# Designing a minibinder for a CopG-family protein

The target is a ribbon-helix-helix protein of the CopG family from Comamonadaceae, or possibly one domain of it. The site is mostly helical, mixing aromatic and aliphatic side chains with several acidic ones.

Target sequence: MEEAIEYCKRMQHDWQYHTRQDLHLAWLDDADAEKKRDFFWGWLKSRDYLLTHGQSQFLSHEELLIFFDQTRFSATAKEVFGKEAKKTWSQKQRRENTKDKKQCNFVLSEKTVLKLEMLAHRHGLSRTEIIELLVESEAKHERYISERLERKALLTTPLE

The starting binder has 64 residues and three helices: SRSRTQRELAWARRFIEELLAQAKDPPTRQRLRRALKAVESMDPDDGGVPDRVFDFVVEIVRAA

The predicted pose of the binder on its target:
């Protein structure tokens, strides 16, 4: 009897540590939270941490947290699972973000680099985004390159 | 808030179930079952749910 009462009192102390470990899962309740929850469900399922579940999912971040409240994982499970799943998620995002992309190296004048940085800052975009936008626009409309080449040809042609 | 109370109830349920798996004394098991039923019947949206769920559970186990 006294042991059961004392164990229940430890519930509160253990709860504080348990809830602090939620920080290791906070990245799941951020940008793309629904996609991240679907990913994390699959990650847990592939490792047999959901052995008793059929066709269910985490409908909210709260359901995900309650799952960890109810299961008998170790006290550090959220740290271990959170860090490992986040690493896998990040690798997946990098592969998707570099799909159909190649690294290109250019030697540009300092003046050109400064203008690229200025445009990026002015519009709230990355340097890469500025380059992609300008190249796509010129490829579609040919507003600047063709005109400049025509002017250059005129200047190199003798006048009468 | 409702979210915090719901999580505390889930945590308390887990601990009571663990104690029931370990408890051998029939009067102790009866007290734990009553506490478990009390926790299971609580509605986080009900104004009657204690702010200090864990202290409430201890009092149920002690009083039964």
């Amino acid at each position: 009897m006294e042991e059961a009462i004392e164990y229940c009192k430890r519930m509160q102390h253990d709860w504080q540590y348990h809830t602090r470990q939620d920080l290791h899962l906070a990245w799941l309740d951020d940008a793309d939270a629904e996609k991240k929850r679907d990913f994390f469900w699959g990650w847990l399922k592939s490792r047999d941490y959901l052995l008793t579940h059929g066709q269910s999912q985490f409908l909210s971040h709260e359901e995900l947290l309650i799952f960890f409240d109810q299961t008998r994982f170790s006290a550090t499970a959220k740290e271990v699972f959170g860090k490992e799943a986040k690493k896998t998620w990040s690798q997946k995002q990098r592969r998707e973000n570099t799909k159909d992309k190649k690294q290109c190296n250019f030697v540009l004048s300092e003046k050109t680099v400064l203008k690229l940085e200025m445009l990026a800052h002015r519009h709230g975009l990355s340097r890469t985004e500025i380059i992609e936008l300008l190249v796509e626009s010129e490829a579609k409309h040919e507003r600047y390159i063709s005109e400049r080449l025509e002017r250059k040809a005129l200047l190199t042609t003798p006048l009468e | 808030s409702r979210s915090r109370t719901q999580r505390e109830l889930a945590w308390a349920r887990r601990f009571i179930e663990e104690l029931l798996a370990q408890a051998k004394d029939p009067p102790t098991r009866q007290r734990l079952r009553r506490a478990l039923k009390a926790v299971e019947s609580m509605d986080p949206d009900d104004g009657g749910v204690p702010d200090r769920v864990f202290d409430f559970v201890v009092e149920i186990v002690r009083a039964a």

The binder's first helix runs across the target's Tyr7, Met11, Trp15 and Asp69, while its third covers a stretch from the target's Ile5 to Trp15. All structures and binding effects here are computed predictions, not measurements. Each round applies mutations to the best binder so far, the baseline, and only improvements are carried forward.

1. Do Arg7→Lys and Leu19→Ile strengthen the binder's hold? No, predicted binding gets much weaker. In the baseline's first helix, Arg7 forms salt bridges with the target's Asp22 and Asp69, and Leu19 rests on the target's Tyr7. Lysine keeps the charge but may not span those acids as arginine does. The variant has no reliable placement, so this is conjecture.

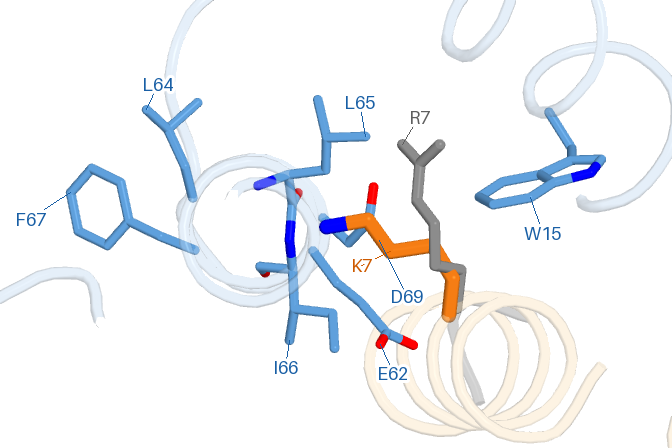
Arg7→Lys is overlaid on the baseline near target Trp15, Leu65 and Asp69, with the old side chain gray, the new orange and target residues blue. Dashes in these pictures mark polar contacts in a single prediction; the text follows the consensus of the predictions, so the two can differ.

2. Do Ser3→Leu and Arg7→Ile compromise binding? Yes, modelled binding suffers, and the fit is uncertain. The binder's Ser3, in the opening loop, normally hydrogen-bonds to the target's Glu62. Hydrocarbon side chains can supply neither that bond nor salt bridges.

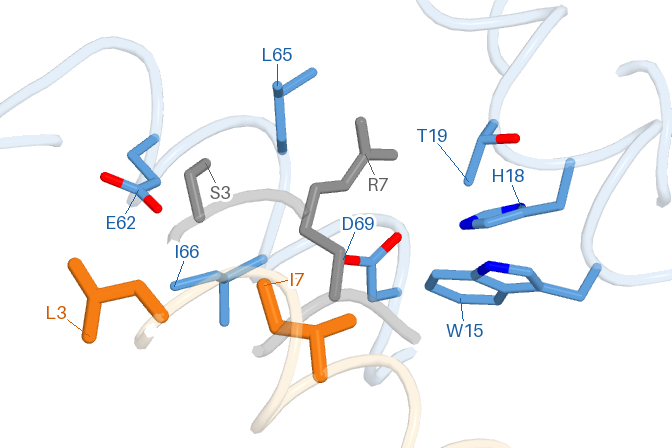
Ser3→Leu and Arg7→Ile appear with target Trp15, Glu62 and Asp69.

3. How would you rate Glu8→Asp with Phe54→Leu: helps, hurts or neutral? It hurts badly in the prediction. Both original residues touch the target's Trp15, and Phe54, on the third helix, also covers target Met11 and Gln12. Smaller replacements may leave this patch underfilled, though no dependable structure confirms it.

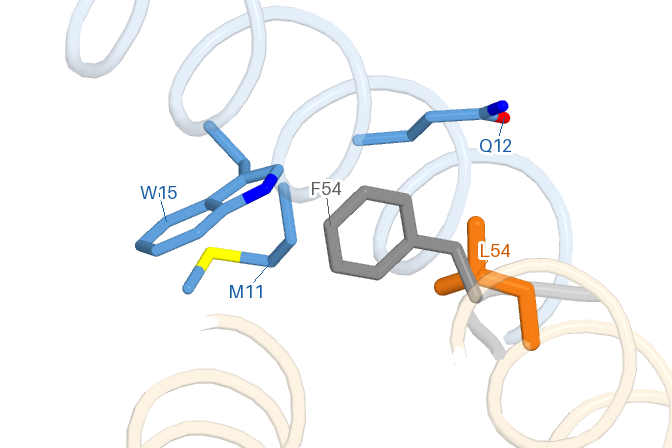
Phe54→Leu appears with target Met11, Gln12 and Trp15.

4. Do Phe15→Leu and Glu17→Lys tighten the grip? No, it is expected to weaken. The binder's Phe15 lies against target Tyr7, Met11 and Asp14, whereas its Glu17 only grazes target Arg72. The lost ring seems the likelier cause, but the new contacts are unresolved.

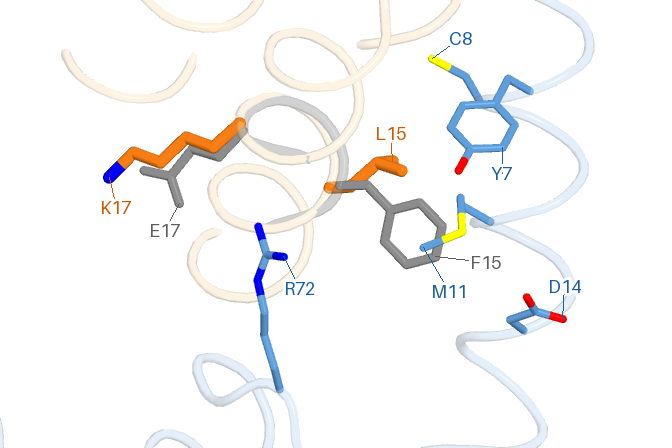
Phe15→Leu and Glu17→Lys are shown with target Tyr7, Met11 and Arg72.

5. Is binding compromised by Arg7→Phe and Glu18→Leu? Yes, severely, according to the calculation, which finds no convincing arrangement. The binder's Glu18 had hydrogen-bonded to target Tyr7 and touched target Arg72. Both mutations remove charged groups that had polar partners, a plausible cost.

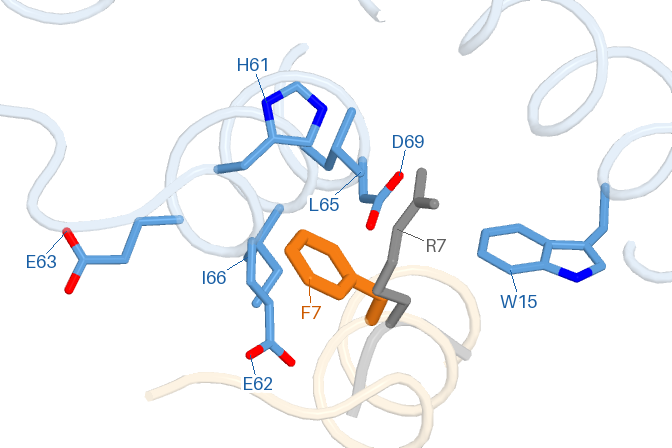
Arg7→Phe is overlaid on the baseline near target Trp15, Leu65 and Asp69.

6. Do Arg7→Ser and Arg31→Met help, hurt or neither? Neither, by prediction. Serine still touches the target's Trp15 and hydrogen-bonds to its Asp69, while the second helix loses Arg31's contact with target Met1. The binder's Arg4 now pairs with target Asp22, which may explain why Arg7 can be spared here.

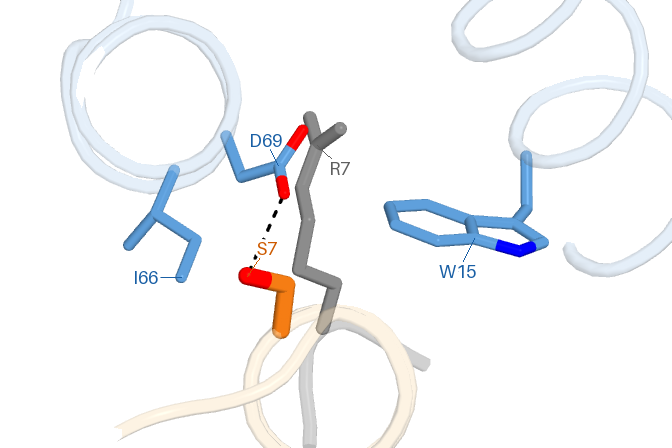
Arg7→Ser is shown with target Trp15, Ile66 and Asp69.

7. Do Thr28→Arg and Val61→Phe strengthen the hold? No, computed binding stays roughly where it was. Both binder positions previously just brushed the target. Arg28 now forms a salt bridge with target Glu3, and Phe61 meets target Ala4, but first-helix contacts lost at target Ile66 and Gln70 may offset these gains.

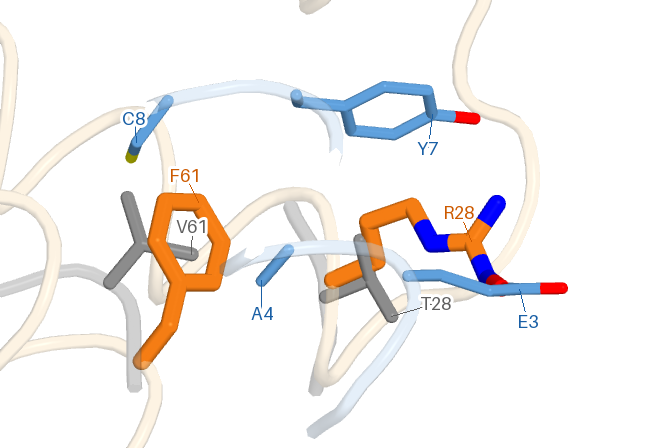
Thr28→Arg and Val61→Phe appear with target Glu3 and Ala4.

8. Do Glu8→Trp and Trp11→Leu compromise binding? Yes, the predicted loss is large. The binder's Trp11 nestles among target Asp14, Trp15, His18 and Asp69 and hydrogen-bonds to the backbone of target Met11. Leucine may fill that space poorly, or the new tryptophan may crowd it; the complex is too uncertain to say.

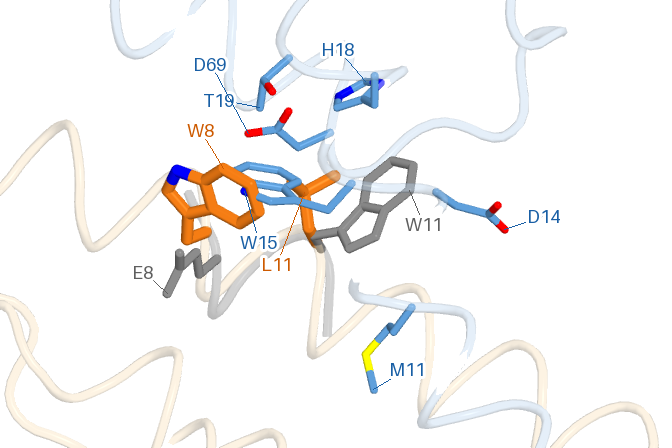
Glu8→Trp and Trp11→Leu are overlaid on the baseline near target Asp14, Trp15 and His18.

9. Is Phe15→Leu with Arg31→Tyr helpful, harmful or neutral? Harmful, as modelled, with no settled binding geometry. The ring facing target Tyr7 and Met11 is gone again, casting more suspicion on leucine, although the residue beside target Met1 changes too.

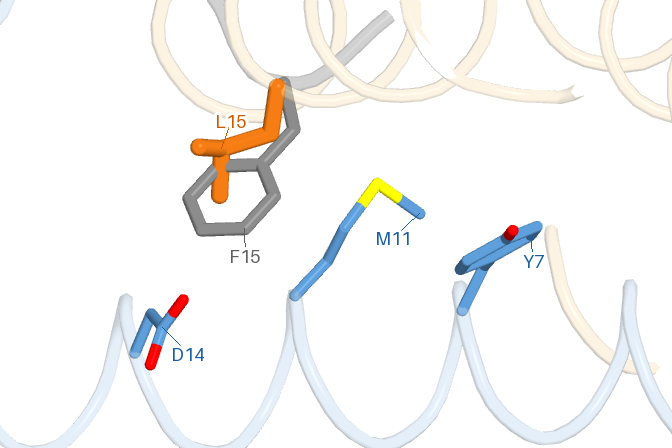
Phe15→Leu is shown with target Tyr7, Met11 and Asp14.

10. Do Ser3→Asn and Ala10→Asn improve the hold? No, predicted binding is about the same. The binder's Asn3 preserves the hydrogen bond to target Glu62. Its Asn10 gives up alanine's contact with target Gln70, which therefore looks dispensable.

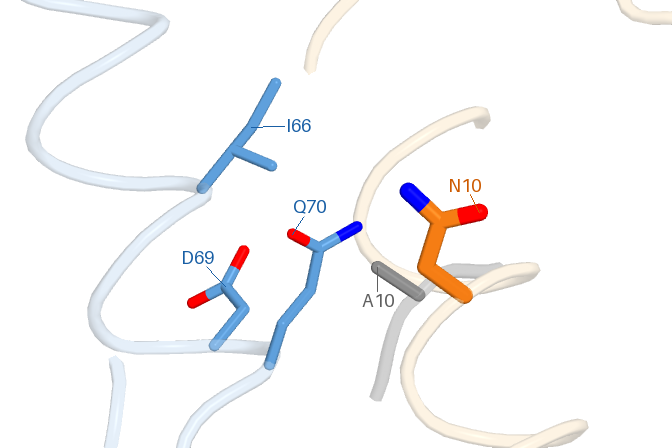
Ala10→Asn appears with target Ile66, Asp69 and Gln70.

11. Does binding suffer with Ser3→Asn and Arg31→Tyr? Yes, it is expected to, and the contacts with target Glu62 and Met1 can no longer be traced. Asn3 was tolerated in round 10 and Met31 in round 6, so the trouble may be tyrosine's bulk more than arginine's absence.

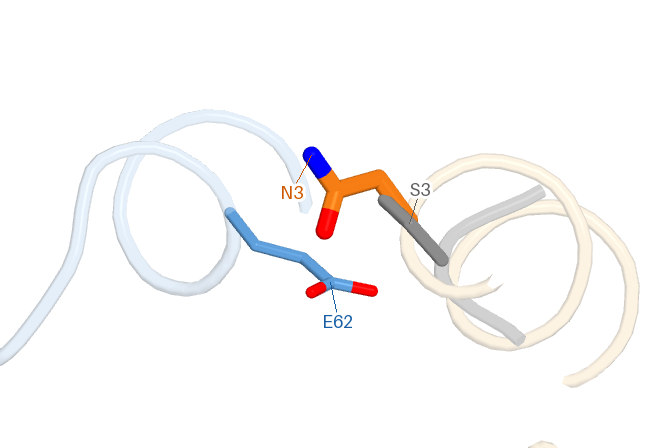
Ser3→Asn is shown with target Glu62.

12. How do Gln6→Arg and Arg7→Glu rate? They hurt predicted binding greatly, leaving no trustworthy fit. The binder's Gln6 had leaned on target Ile66, but the stronger suspect is the charge reversal, which would set an acid against target Asp22 and Asp69.

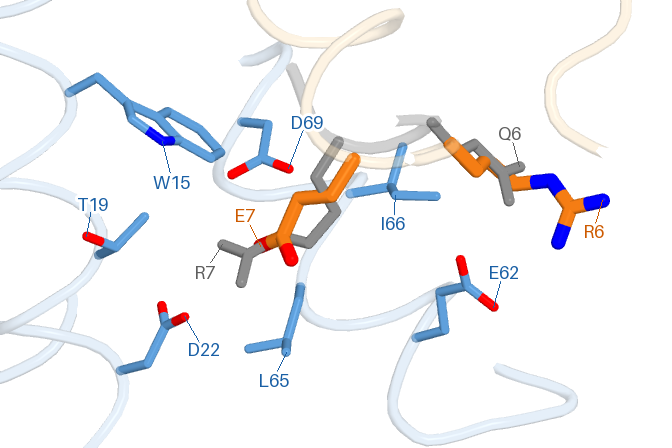
Gln6→Arg and Arg7→Glu are overlaid on the baseline near target Asp22, Ile66 and Asp69.

13. Do Arg7→Lys and Arg14→His strengthen binding? No, it is computed to be far weaker, with the placement unclear. The binder's Arg14 had reached target Gln70 and the backbone of Thr71, perhaps too far for histidine. Lys7 has now figured in two large losses, though never alone.

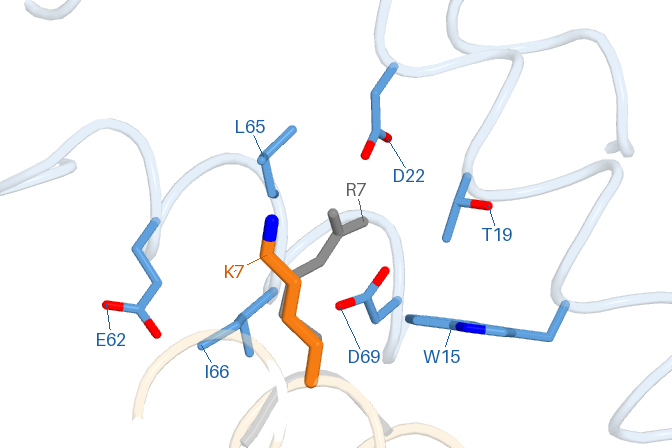
Arg7→Lys is overlaid on the baseline near target Trp15, Asp22 and Asp69.

14. Do Glu8→Lys and Phe15→Arg compromise binding? They don't; they greatly strengthen it in the prediction, and both enter the baseline. Lys8 still lies on target Trp15, and Arg15 on target Tyr7 and Met11. Their long stems apparently preserve packing while their positive tips suit an acidic neighborhood, though neither earns sole credit. The binder's other helices also gain contacts with target Met1, Ile5 and Cys8.

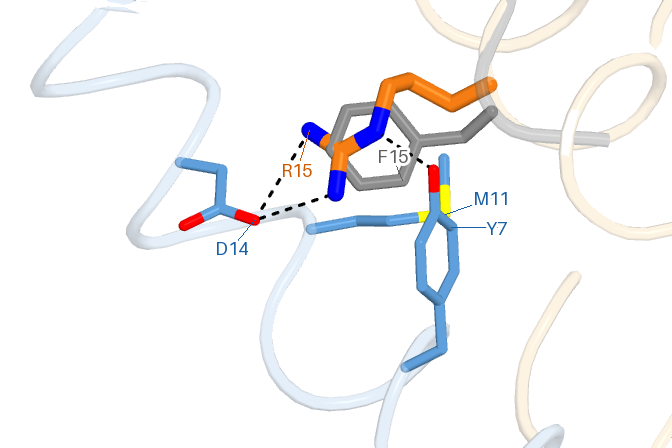
Phe15→Arg appears with target Tyr7, Met11 and Asp14.

15. Do Phe54→Tyr and Val58→Ile help, hurt or neither? They hurt modelled binding sharply. On the binder's third helix, Phe54 sits against target Met11, Gln12 and Trp15, and Val58 against target Cys8 and Lys9. There may be little room for an added hydroxyl or carbon, but no credible complex emerges to check.

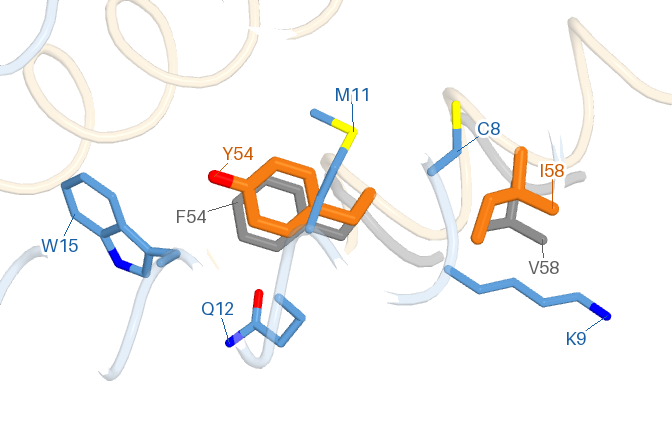
Phe54→Tyr and Val58→Ile appear with target Cys8, Lys9, Met11 and Trp15.

16. Do Thr5→Pro and Trp11→Phe strengthen the hold? Yes, predicted binding improves, and both are kept. Phe11 retains contact with target Asp14, Trp15 and His18 while releasing Met11. Tryptophan's hydrogen bond had already vanished in round 14, so a plain ring may suffice. Binder position 5 makes no lasting contact before or after, and the contacts alone don't explain the gain.

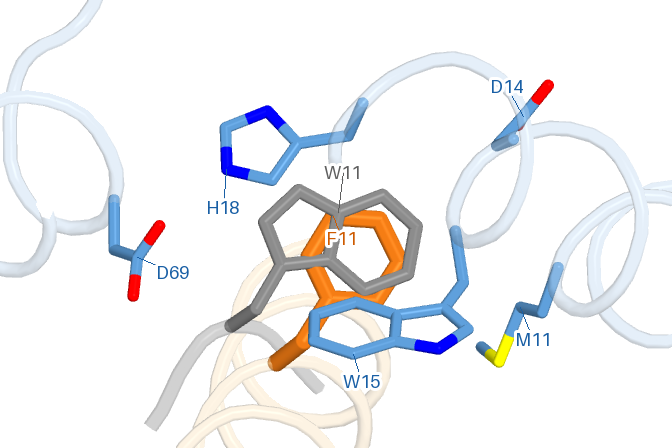
Trp11→Phe is shown with target Asp14, Trp15 and His18.

17. Is binding compromised by Arg7→His and Leu19→Gln? Yes, heavily, in the calculation. His7 touches target Ile66, Asp69 and Gln70 but loses the salt bridges and target Trp15. The binder's Arg4 takes over the acids, yet this time that is not enough. Gln19 still meets target Tyr7, though its polar amide may suit that ring less well.

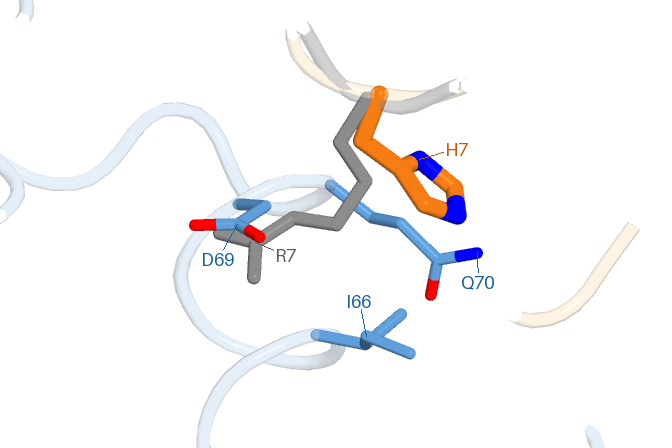
Arg7→His appears with target Ile66, Asp69 and Gln70.

18. How would you rate Arg4→Tyr with Leu19→Tyr? It helps predicted binding, and both join the baseline. Binder position 4 trades a hydrogen bond to target Thr19 for packing against target Glu62 and Leu65. Tyr19 stays on target Tyr7 and also reaches target Ala4, hydrogen-bonding to its backbone. Either ring could account for the gain.

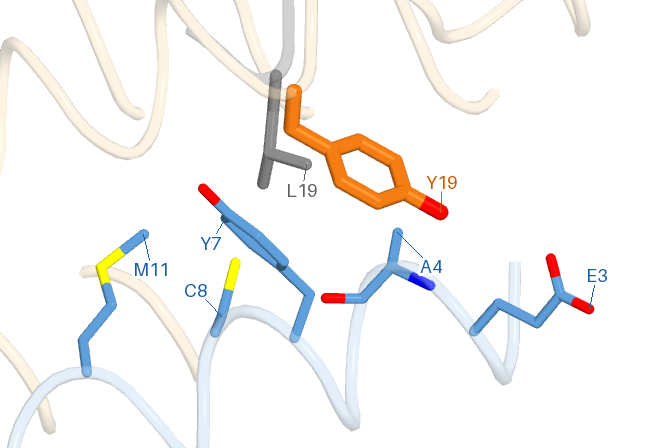
Leu19→Tyr is shown with target Ala4 and Tyr7.

19. Do Gln6→Arg and Lys37→Ala tighten the grip? No, modelled binding weakens. Binder position 6, formerly just skimming target Glu62, now bonds to it through the backbone, while position 37 stays off the interface. The binder's Arg15, however, loses its packing and hydrogen bonds with target Tyr7, which may outweigh the gain.

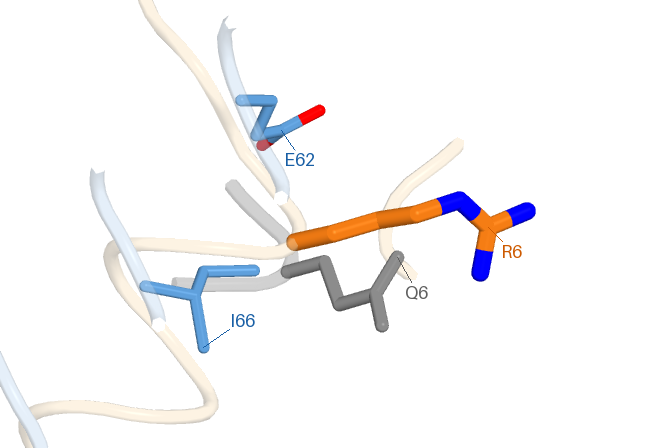
Gln6→Arg appears with target Glu62 and Ile66.

The best design comes from round 18 and is predicted to bind far better than the start, with a confidently modelled interface. It carries Arg4→Tyr, Thr5→Pro, Glu8→Lys, Trp11→Phe, Phe15→Arg and Leu19→Tyr.

Final sequence: SRSYPQRKLAFARRRIEEYLAQAKDPPTRQRLRRALKAVESMDPDDGGVPDRVFDFVVEIVRAA

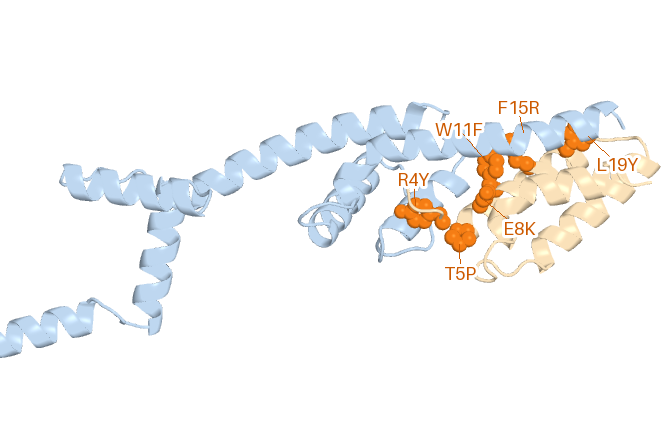
The final complex shows the target in pale blue and the binder in pale orange, with mutated side chains as orange spheres.

What, then, does this target want? Along the binder's first helix, the predictions favor long, positive side chains that can also pack: Arg7 bridging target Asp22 and Asp69, Lys8 on target Trp15, and Arg15 across target Tyr7 and Met11, salt-bridged to target Asp14 in the final model. They favor aromatic rings at binder position 11, against target Trp15 and His18; at 19, against target Ala4 and Tyr7; and at 4, against target Glu62 and Leu65. On the third helix, they favor keeping the hydrophobic Phe54 and Val58.

Because mutations came in pairs, the cautions are inferences. The predictions discourage leucine at binder positions 11 and 15, tyrosine at 31, resizing Phe54, and replacing Arg7, which was tolerated only as serine with another arginine covering target Asp22.